Side-chain replacements in a nanobody against a HicB-like antitoxin

The target was a HicB-like antitoxin of toxin-antitoxin system domain-containing protein from Planctomycetota.

Target sequence, possibly a single domain: MQTFTVTIAKGEKFYIAQCKEHSNCFTQGKTIEEAIHNIKEVIELILEIKKPKIKVVLKEALVNAL

Starting nanobody, numbered sequentially along the chain: QLQLQESGPGLVKPSETLSLTCTVSGGSISSDYYFWSWIRQPPGKGLEWIGHISYNGLPNYNPSLENRVTISVDTSKNQFSLKLSSVTAADTAVYYCARLRIRARFPGAIDYRGQGTLVTVSS

Predicted complex (target, then binder):
């Protein structure tokens, strides 16, 4: 498997990113771009791979703060 | 001070669903900084991570427990829950709820854990 599935949802202050295939790979960022950058770094660190390919799935928050 | 407390039946029959609730006090479950986690320790064995959930409902599960696990959150009650379906004797364990701190560029870390509750799967 070369592509990691990353779900991203907006919280109150941060976007939270989780890797579906590896439960210990998650992060936060102030923007979607930062969360994507950070999750790639976490995947590289934990799995010891370079330039992971990711598929991003955006999720709406289940608790609306509108 | 934040506290987590497990509750639920201590005895579950084989093939039925194990159901536990974690009540969070001394702090809010609604936070971008944490996931809310379930872990377990079978007798004489190490800790096994079951899964976790964000306060806005995004779960992540241990692949080995894949189709049998549901974790839910109820922010209005400051609680999160575990359901594990189709249990067998292998699911007998001490179950803990825990707070998992999200870190931007490092692996997450548990900073608070409940006392644990023994769940026995037996006829």
């Amino acid at each position: 498997m070369q592509t990691f599935t990353v779900t991203i949802a907006k919280g109150e202050k941060f976007y939270i990113a989780q890797c579906k295939e590896h439960s210990n790979c998650f992060t936060q960022g102030k923007t979607i771009e930062e969360a994507i950058h950070n999750i790639k770094e976490v995947i590289e660190l934990i799995l010891e791979i370079k330039k992971p390919k990711i598929k991003v799935v955006l999720k709406e928050a289940l608790v609306n703060a509108l | 001070q934040l506290q987590l407390q497990e509750s639920g039946p201590g005895l579950v029959k084989p093939s039925e669903t194990l159901s536990l609730t974690c009540t969070v006090s001394g702090g809010s479950i609604s936070s971008d900084y944490y996931f809310w986690s379930w872990i377990r320790q079978p007798p004489g064995k190490g800790l096994e991570w079951i899964g976790h959930i964000s306060y806005n409902g995004l779960p992540n599960y241990n692949p080995s427990l894949e189709n049998r696990v549901t974790i839910s959150v109820d922010t209005s009650k400051n609680q999160f829950s575990l359901k594990l379906s189709s249990v067998t004797a292998a699911d007998t364990a001490v179950y803990y709820c825990a707070r998992l701190r999200i870190r931007a560029r490092f692996p997450g870390a548990i900073d608070y854990r409940g006392q644990g509750t023994l769940v026995t799967v037996s006829s």

All structures and binding outcomes described here were predicted by computer, and none was measured.

With N56R, the interface was predicted to become weaker than in the starting design, which served as the template. In the binder's CDR2, Asn56 had hydrogen-bonded to the backbone of target Lys10 and Leu62 and rested against Ala61. The mutant could not be placed reliably, but a long, charged side chain probably suited this spot poorly.

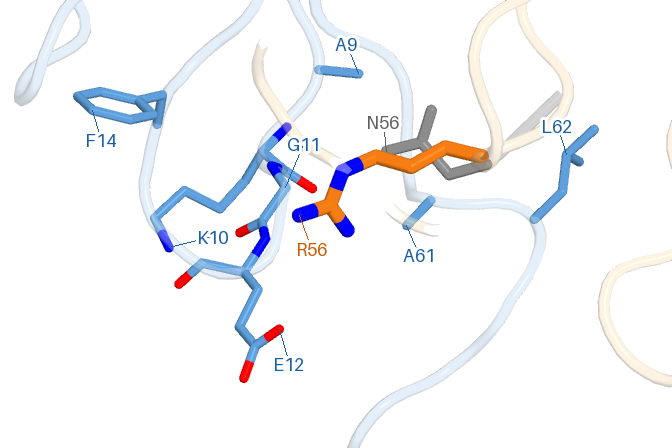
N56R laid onto the template's pose, with the old side chain gray, the new one orange, and target residues including Lys10, Ala61 and Leu62 blue. These views use one predicted model apiece and draw its polar contacts as dashes; the text counts only contacts that most of the models share.

The CDR3 replacement L100N reduced predicted binding. Leu100 had lain against target Phe26, and with asparagine there, no dependable complex emerged. A polar amide was presumably a poor partner for the aromatic ring.

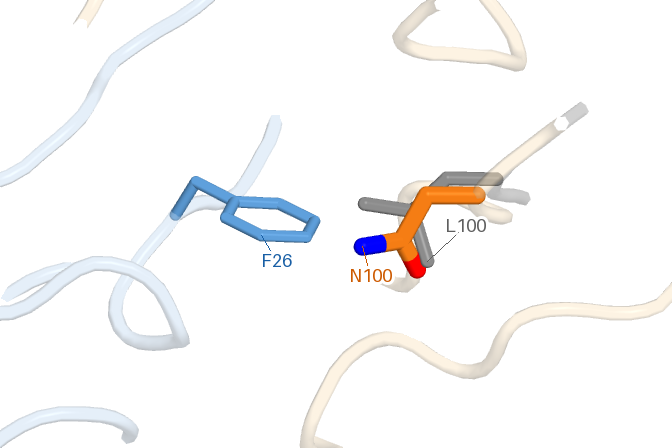
L100N beside target Phe26.

The computed affinity of the N60H mutant came out about even with the template's. In CDR2, Asn60 had bonded to the backbone of target Cys19 and touched Ser23, whereas histidine leaned on target Gln18. The exchange brought no clear gain and was not kept.

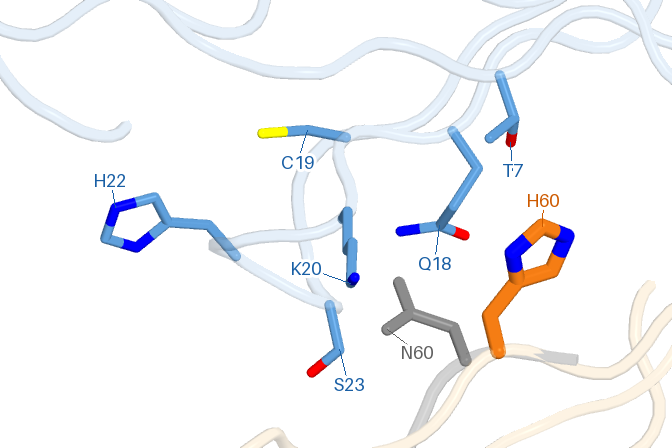
N60H with target Gln18, Cys19 and Ser23.

After N56F, the binder was predicted to hold the target far more tightly than the template did. Phenylalanine gave up asparagine's hydrogen bonds and settled against target Ala9, Gly11, Ile16, Ala61 and Leu66. Covering this largely nonpolar patch with a broad ring was apparently worth much more than the lost bonds. This mutant became the template.

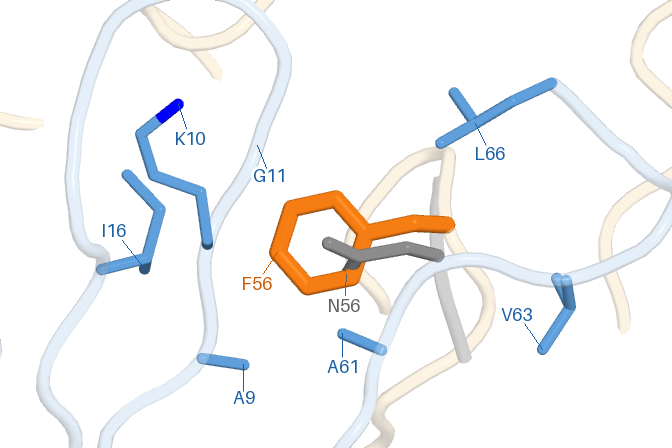
N56F among target Ala9, Gly11, Ile16, Ala61 and Leu66.

Modelled binding deteriorated with H52Q. His52, in CDR2, had both hydrogen-bonded to target Gln18 and pressed against Phe26, a double role that suits a polar ring. Glutamine bonded to the backbone of target Ser23 instead, and binder Asn60 lost a bond it made to target Gln18 in this template.

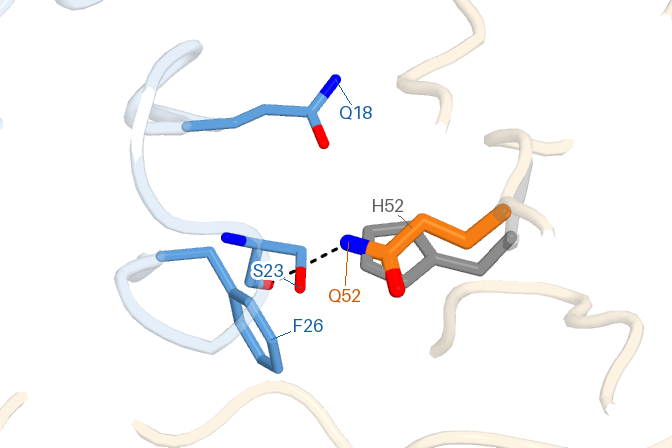
H52Q with target Gln18, Ser23 and Phe26.

Under R105G and P107G together, the predicted interface became far weaker. In CDR3, Arg105 had formed a salt bridge with target Glu41, while Pro107 sat against Leu45 and Ile46 on the same target helix. Glycines offer neither charge nor much surface, and the mutant had no reliable placement. The pairing left each replacement's share unclear.

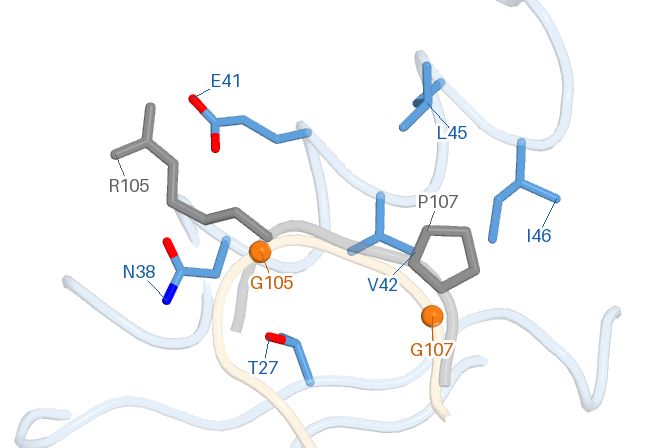
R105G and P107G near target Glu41, Leu45 and Ile46.

Combining Y55T with P107E sharply reduced predicted binding. Tyr55, in CDR2, had bonded to the backbone of target Glu12 and touched Leu66. Threonine may have been too short to do the same, and glutamate would have brought charge to the nonpolar target Leu45 and Ile46. The modelled complex was too uncertain to confirm either idea.

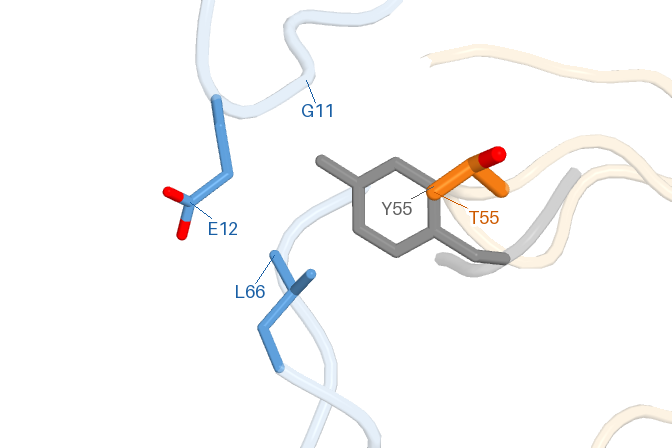
Y55T laid onto the template's pose, with target Gly11, Glu12 and Leu66.

The D32G mutant came out far behind the template in expected affinity. Asp32, in CDR1, had nestled against the target loop from Gly11 to Phe14, bonding to the backbone of Glu12, Lys13 and Phe14. A carboxylate is well suited to gathering backbone NH groups, so glycine probably removed an anchor. No convincing binding mode remained.

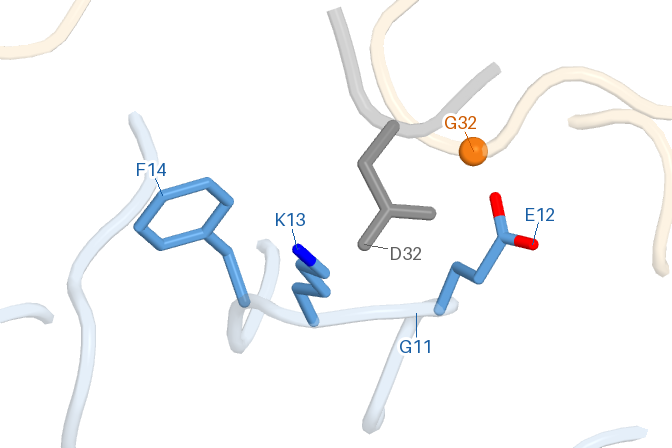
D32G at target Gly11, Glu12, Lys13 and Phe14.

With P107G alone, the modelled binder held on far more loosely than the template. Proline's snug contact with target Leu45 and Ile46 gave way to glancing contacts with Asn24, Phe26, Val42 and Ile46. Lost nonpolar surface and a floppier CDR3 were both plausible causes. This replacement could have accounted for the earlier double-glycine result, leaving the value of binder Arg105 unsettled.

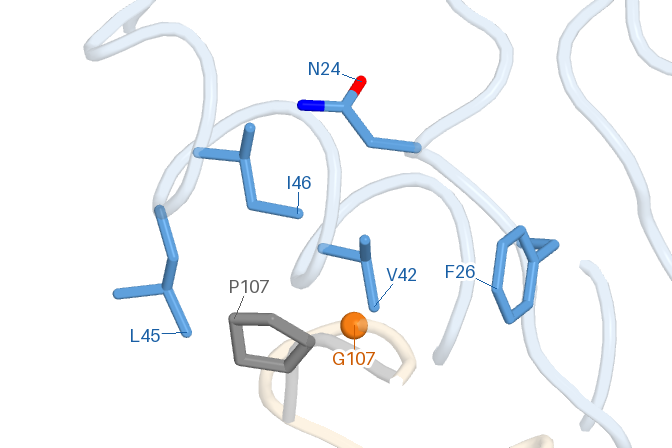
P107G with target Phe26, Val42, Leu45 and Ile46.

For F35V with Y55F, computed binding deteriorated greatly. Phe35, in CDR1, had spanned target Ile16, Gln18 and Phe26, but the smaller valine reached only Phe26. At binder position 55, phenylalanine still touched target Glu12 but, lacking the hydroxyl, made no hydrogen bond. Either loss could have mattered, and a new salt bridge between binder Glu66 and target Lys20 did not compensate.

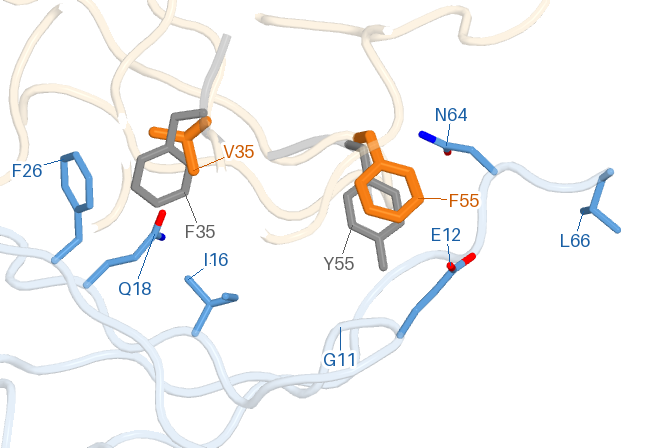
F35V and Y55F with target Glu12, Ile16, Gln18 and Phe26.

Under L58F, the interface was predicted to become stronger. Leu58, in CDR2, had only grazed target Thr7, Ala9 and Gln18. Phenylalanine lay firmly against these and also reached Ile8 and Ile16, while the backbone of binder Pro59 gained a bond to target Gln18 and binder Asn60 lost one. The flat ring seemed to cover the target's strands better than leucine had. L58F joined N56F in the template.

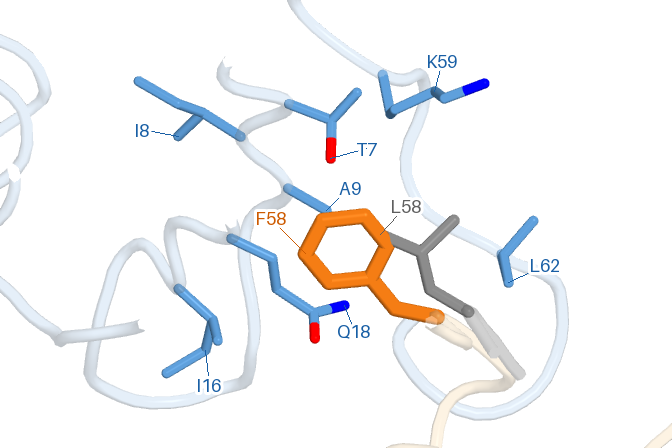
L58F with target Thr7, Ile8, Ala9, Ile16 and Gln18.

In this binder, F56V greatly reduced predicted binding. Phe56 had rested on target Lys10, Gly11 and Ile16, whereas valine merely brushed the area. Nearby binder Phe58 also lost contact with target Thr7, Ile8 and Ile16. This suggested that position 56 needed reach as well as nonpolar character.

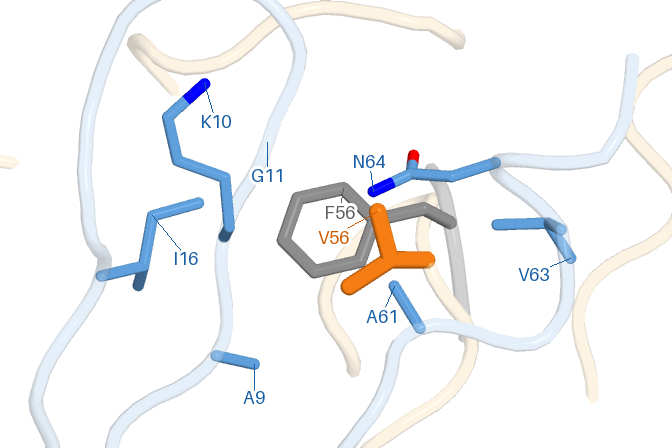
F56V near target Ala9, Lys10, Gly11 and Ile16.

Set against the template, the F58T mutant fell far behind in computed affinity. Threonine touched only target Leu62, leaving the strand surface that the ring had covered, and binder Pro59 lost its backbone bond to target Gln18. A small polar side chain apparently could not fill the space.

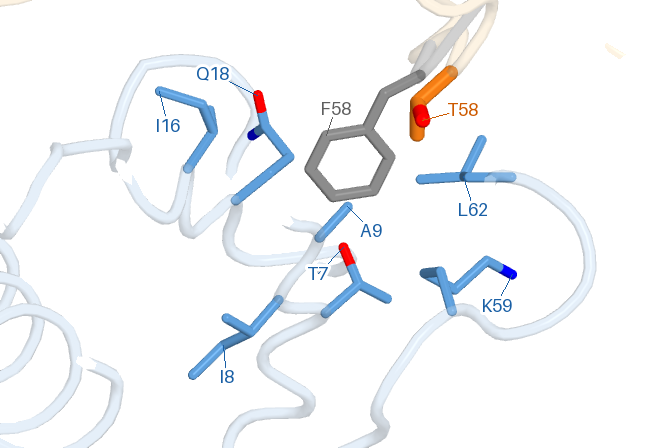
F58T with target Thr7, Ala9, Ile16, Gln18 and Leu62.

After H52Y, the binder's predicted grip was far looser than the template's. Tyrosine kept contact with target Phe26 but bonded to the backbone of Ser23 in place of Gln18. Binder Phe56 and Phe58 also lost some contacts, perhaps because the larger ring shifted CDR2. As with glutamine, a bond to target Ser23 seemed a poor substitute for the one to Gln18.

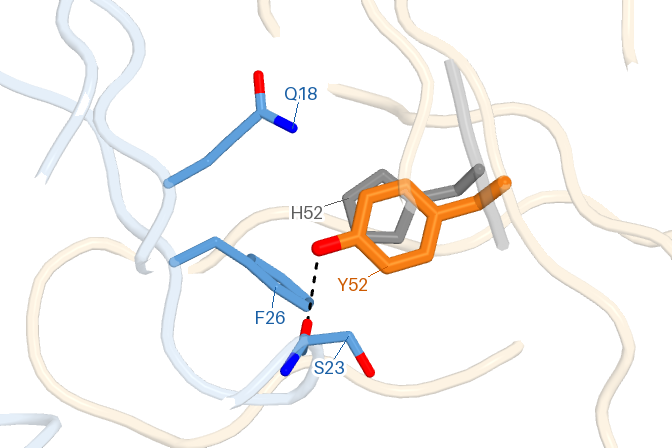
H52Y with target Gln18, Ser23 and Phe26.

With D32L and I102F together, modelled binding dropped steeply. Leucine's side chain could not reproduce the bonds from binder Asp32 to the target loop. In CDR3, Ile102 had fitted against target Ile16, Phe26, Thr27 and Gln28, where a ring may have been the wrong shape. The mutant's placement was uncertain, and the two effects could not be separated.

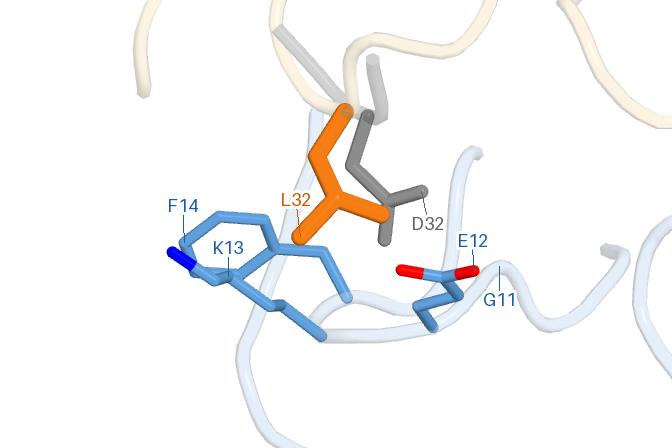
D32L laid onto the template's pose, with target Gly11 through Phe14.

Under P59Y and N60Q, the computed interface became stronger. In CDR2, Tyr59 kept the backbone bond that proline had made to target Gln18. Gln60 retained asparagine's contacts with target Gln18 and Cys19, and added a touch on Ser23 and a bond to the backbone of Lys20. Glutamine's extra length may have helped, but neither replacement was tested alone. Both were carried into the template.

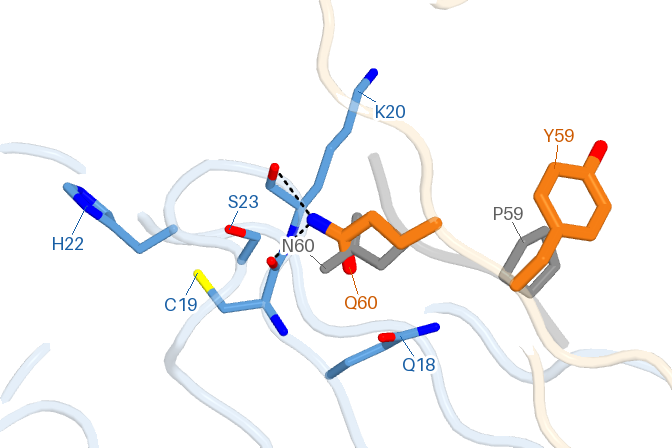
P59Y and N60Q with target Gln18, Cys19, Lys20 and Ser23.

The replacement F35W cut predicted binding severely. Binder Phe35 had sat against target Ile16 and Phe26, and the tryptophan mutant gave no trustworthy complex. Its larger ring system was probably too bulky for the site.

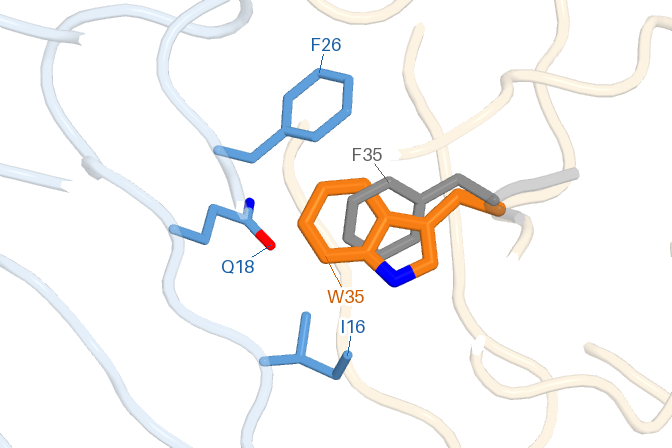
F35W with target Ile16, Gln18 and Phe26.

The expected affinity of the I102H mutant trailed the template's by a wide margin. Histidine put a polar ring where isoleucine had met target Ile16, Phe26, Thr27 and Gln28, and the binder could no longer be placed with confidence. The site appeared to prefer a branched aliphatic side chain.

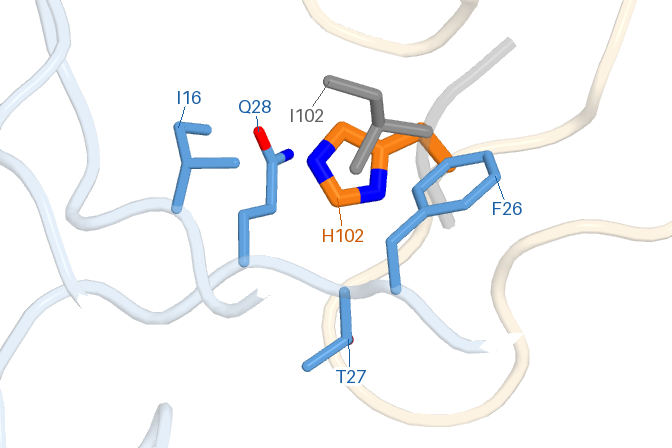
I102H with target Ile16, Phe26, Thr27 and Gln28.

After F56R and Q60N, the binder was predicted to hold on far more loosely than the template. Arg56 touched only target Gly11, giving up Ala9, Lys10 and Ile16, while Asn60 no longer reached target Lys20 or Ser23. Binder Asp32 and Tyr55 also lost part of their hold on the target loop. The result agreed with arginine's earlier showing at position 56, although both replacements may have contributed.

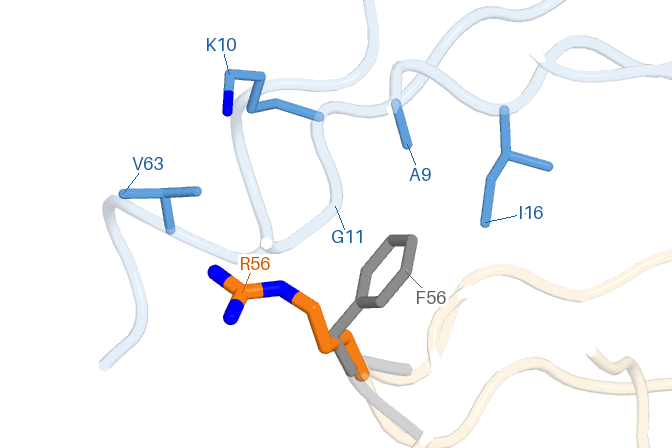
F56R with target Ala9, Lys10, Gly11 and Ile16.

The best design overall carried N56F, L58F, P59Y and N60Q, all in CDR2. It ranked far above the start in predicted binding, and its interface was modelled with confidence.

Final sequence: QLQLQESGPGLVKPSETLSLTCTVSGGSISSDYYFWSWIRQPPGKGLEWIGHISYFGFYQYNPSLENRVTISVDTSKNQFSLKLSSVTAADTAVYYCARLRIRARFPGAIDYRGQGTLVTVSS

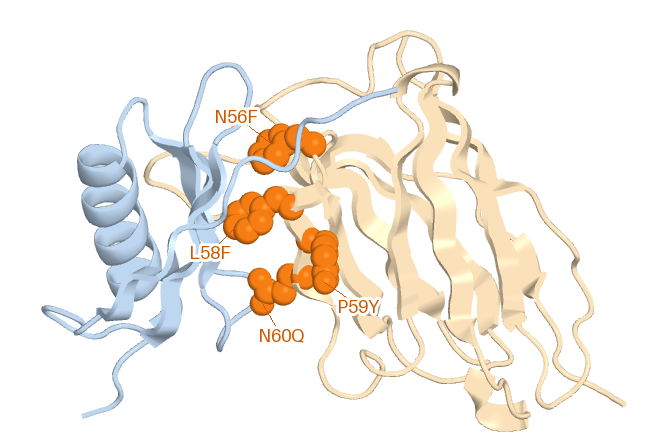
The whole final complex, with the target pale blue, the binder pale orange, and side chains that differ from the start as orange spheres.

Taken together, the predictions favored broad nonpolar rings over the target's strands around Ala9 and Ile16, supplied by phenylalanine at binder positions 56 and 58. Around target Phe26, they favored keeping the binder's nonpolar Phe35, Leu100 and Ile102, and against the target helix, Pro107. Binder Arg105 paired with target Glu41 there, though its contribution was never isolated.

The favored polar contacts were mostly to the target's backbone. On the binder, Asp32 and Tyr55 held the loop around target Glu12, and Gln60, which arrived together with Tyr59, reached target Cys19 and Lys20. Histidine was preferred at binder position 52, where it engaged both target Gln18 and Phe26.

In the binder, the predictions argued against small side chains at 56 or 58, arginine at 56, polar replacements at 100 or 102, and glycine at 32 or 107. Nor did they favor bigger rings everywhere: tryptophan at 35 and tyrosine at 52 both fared far worse than the smaller rings already there.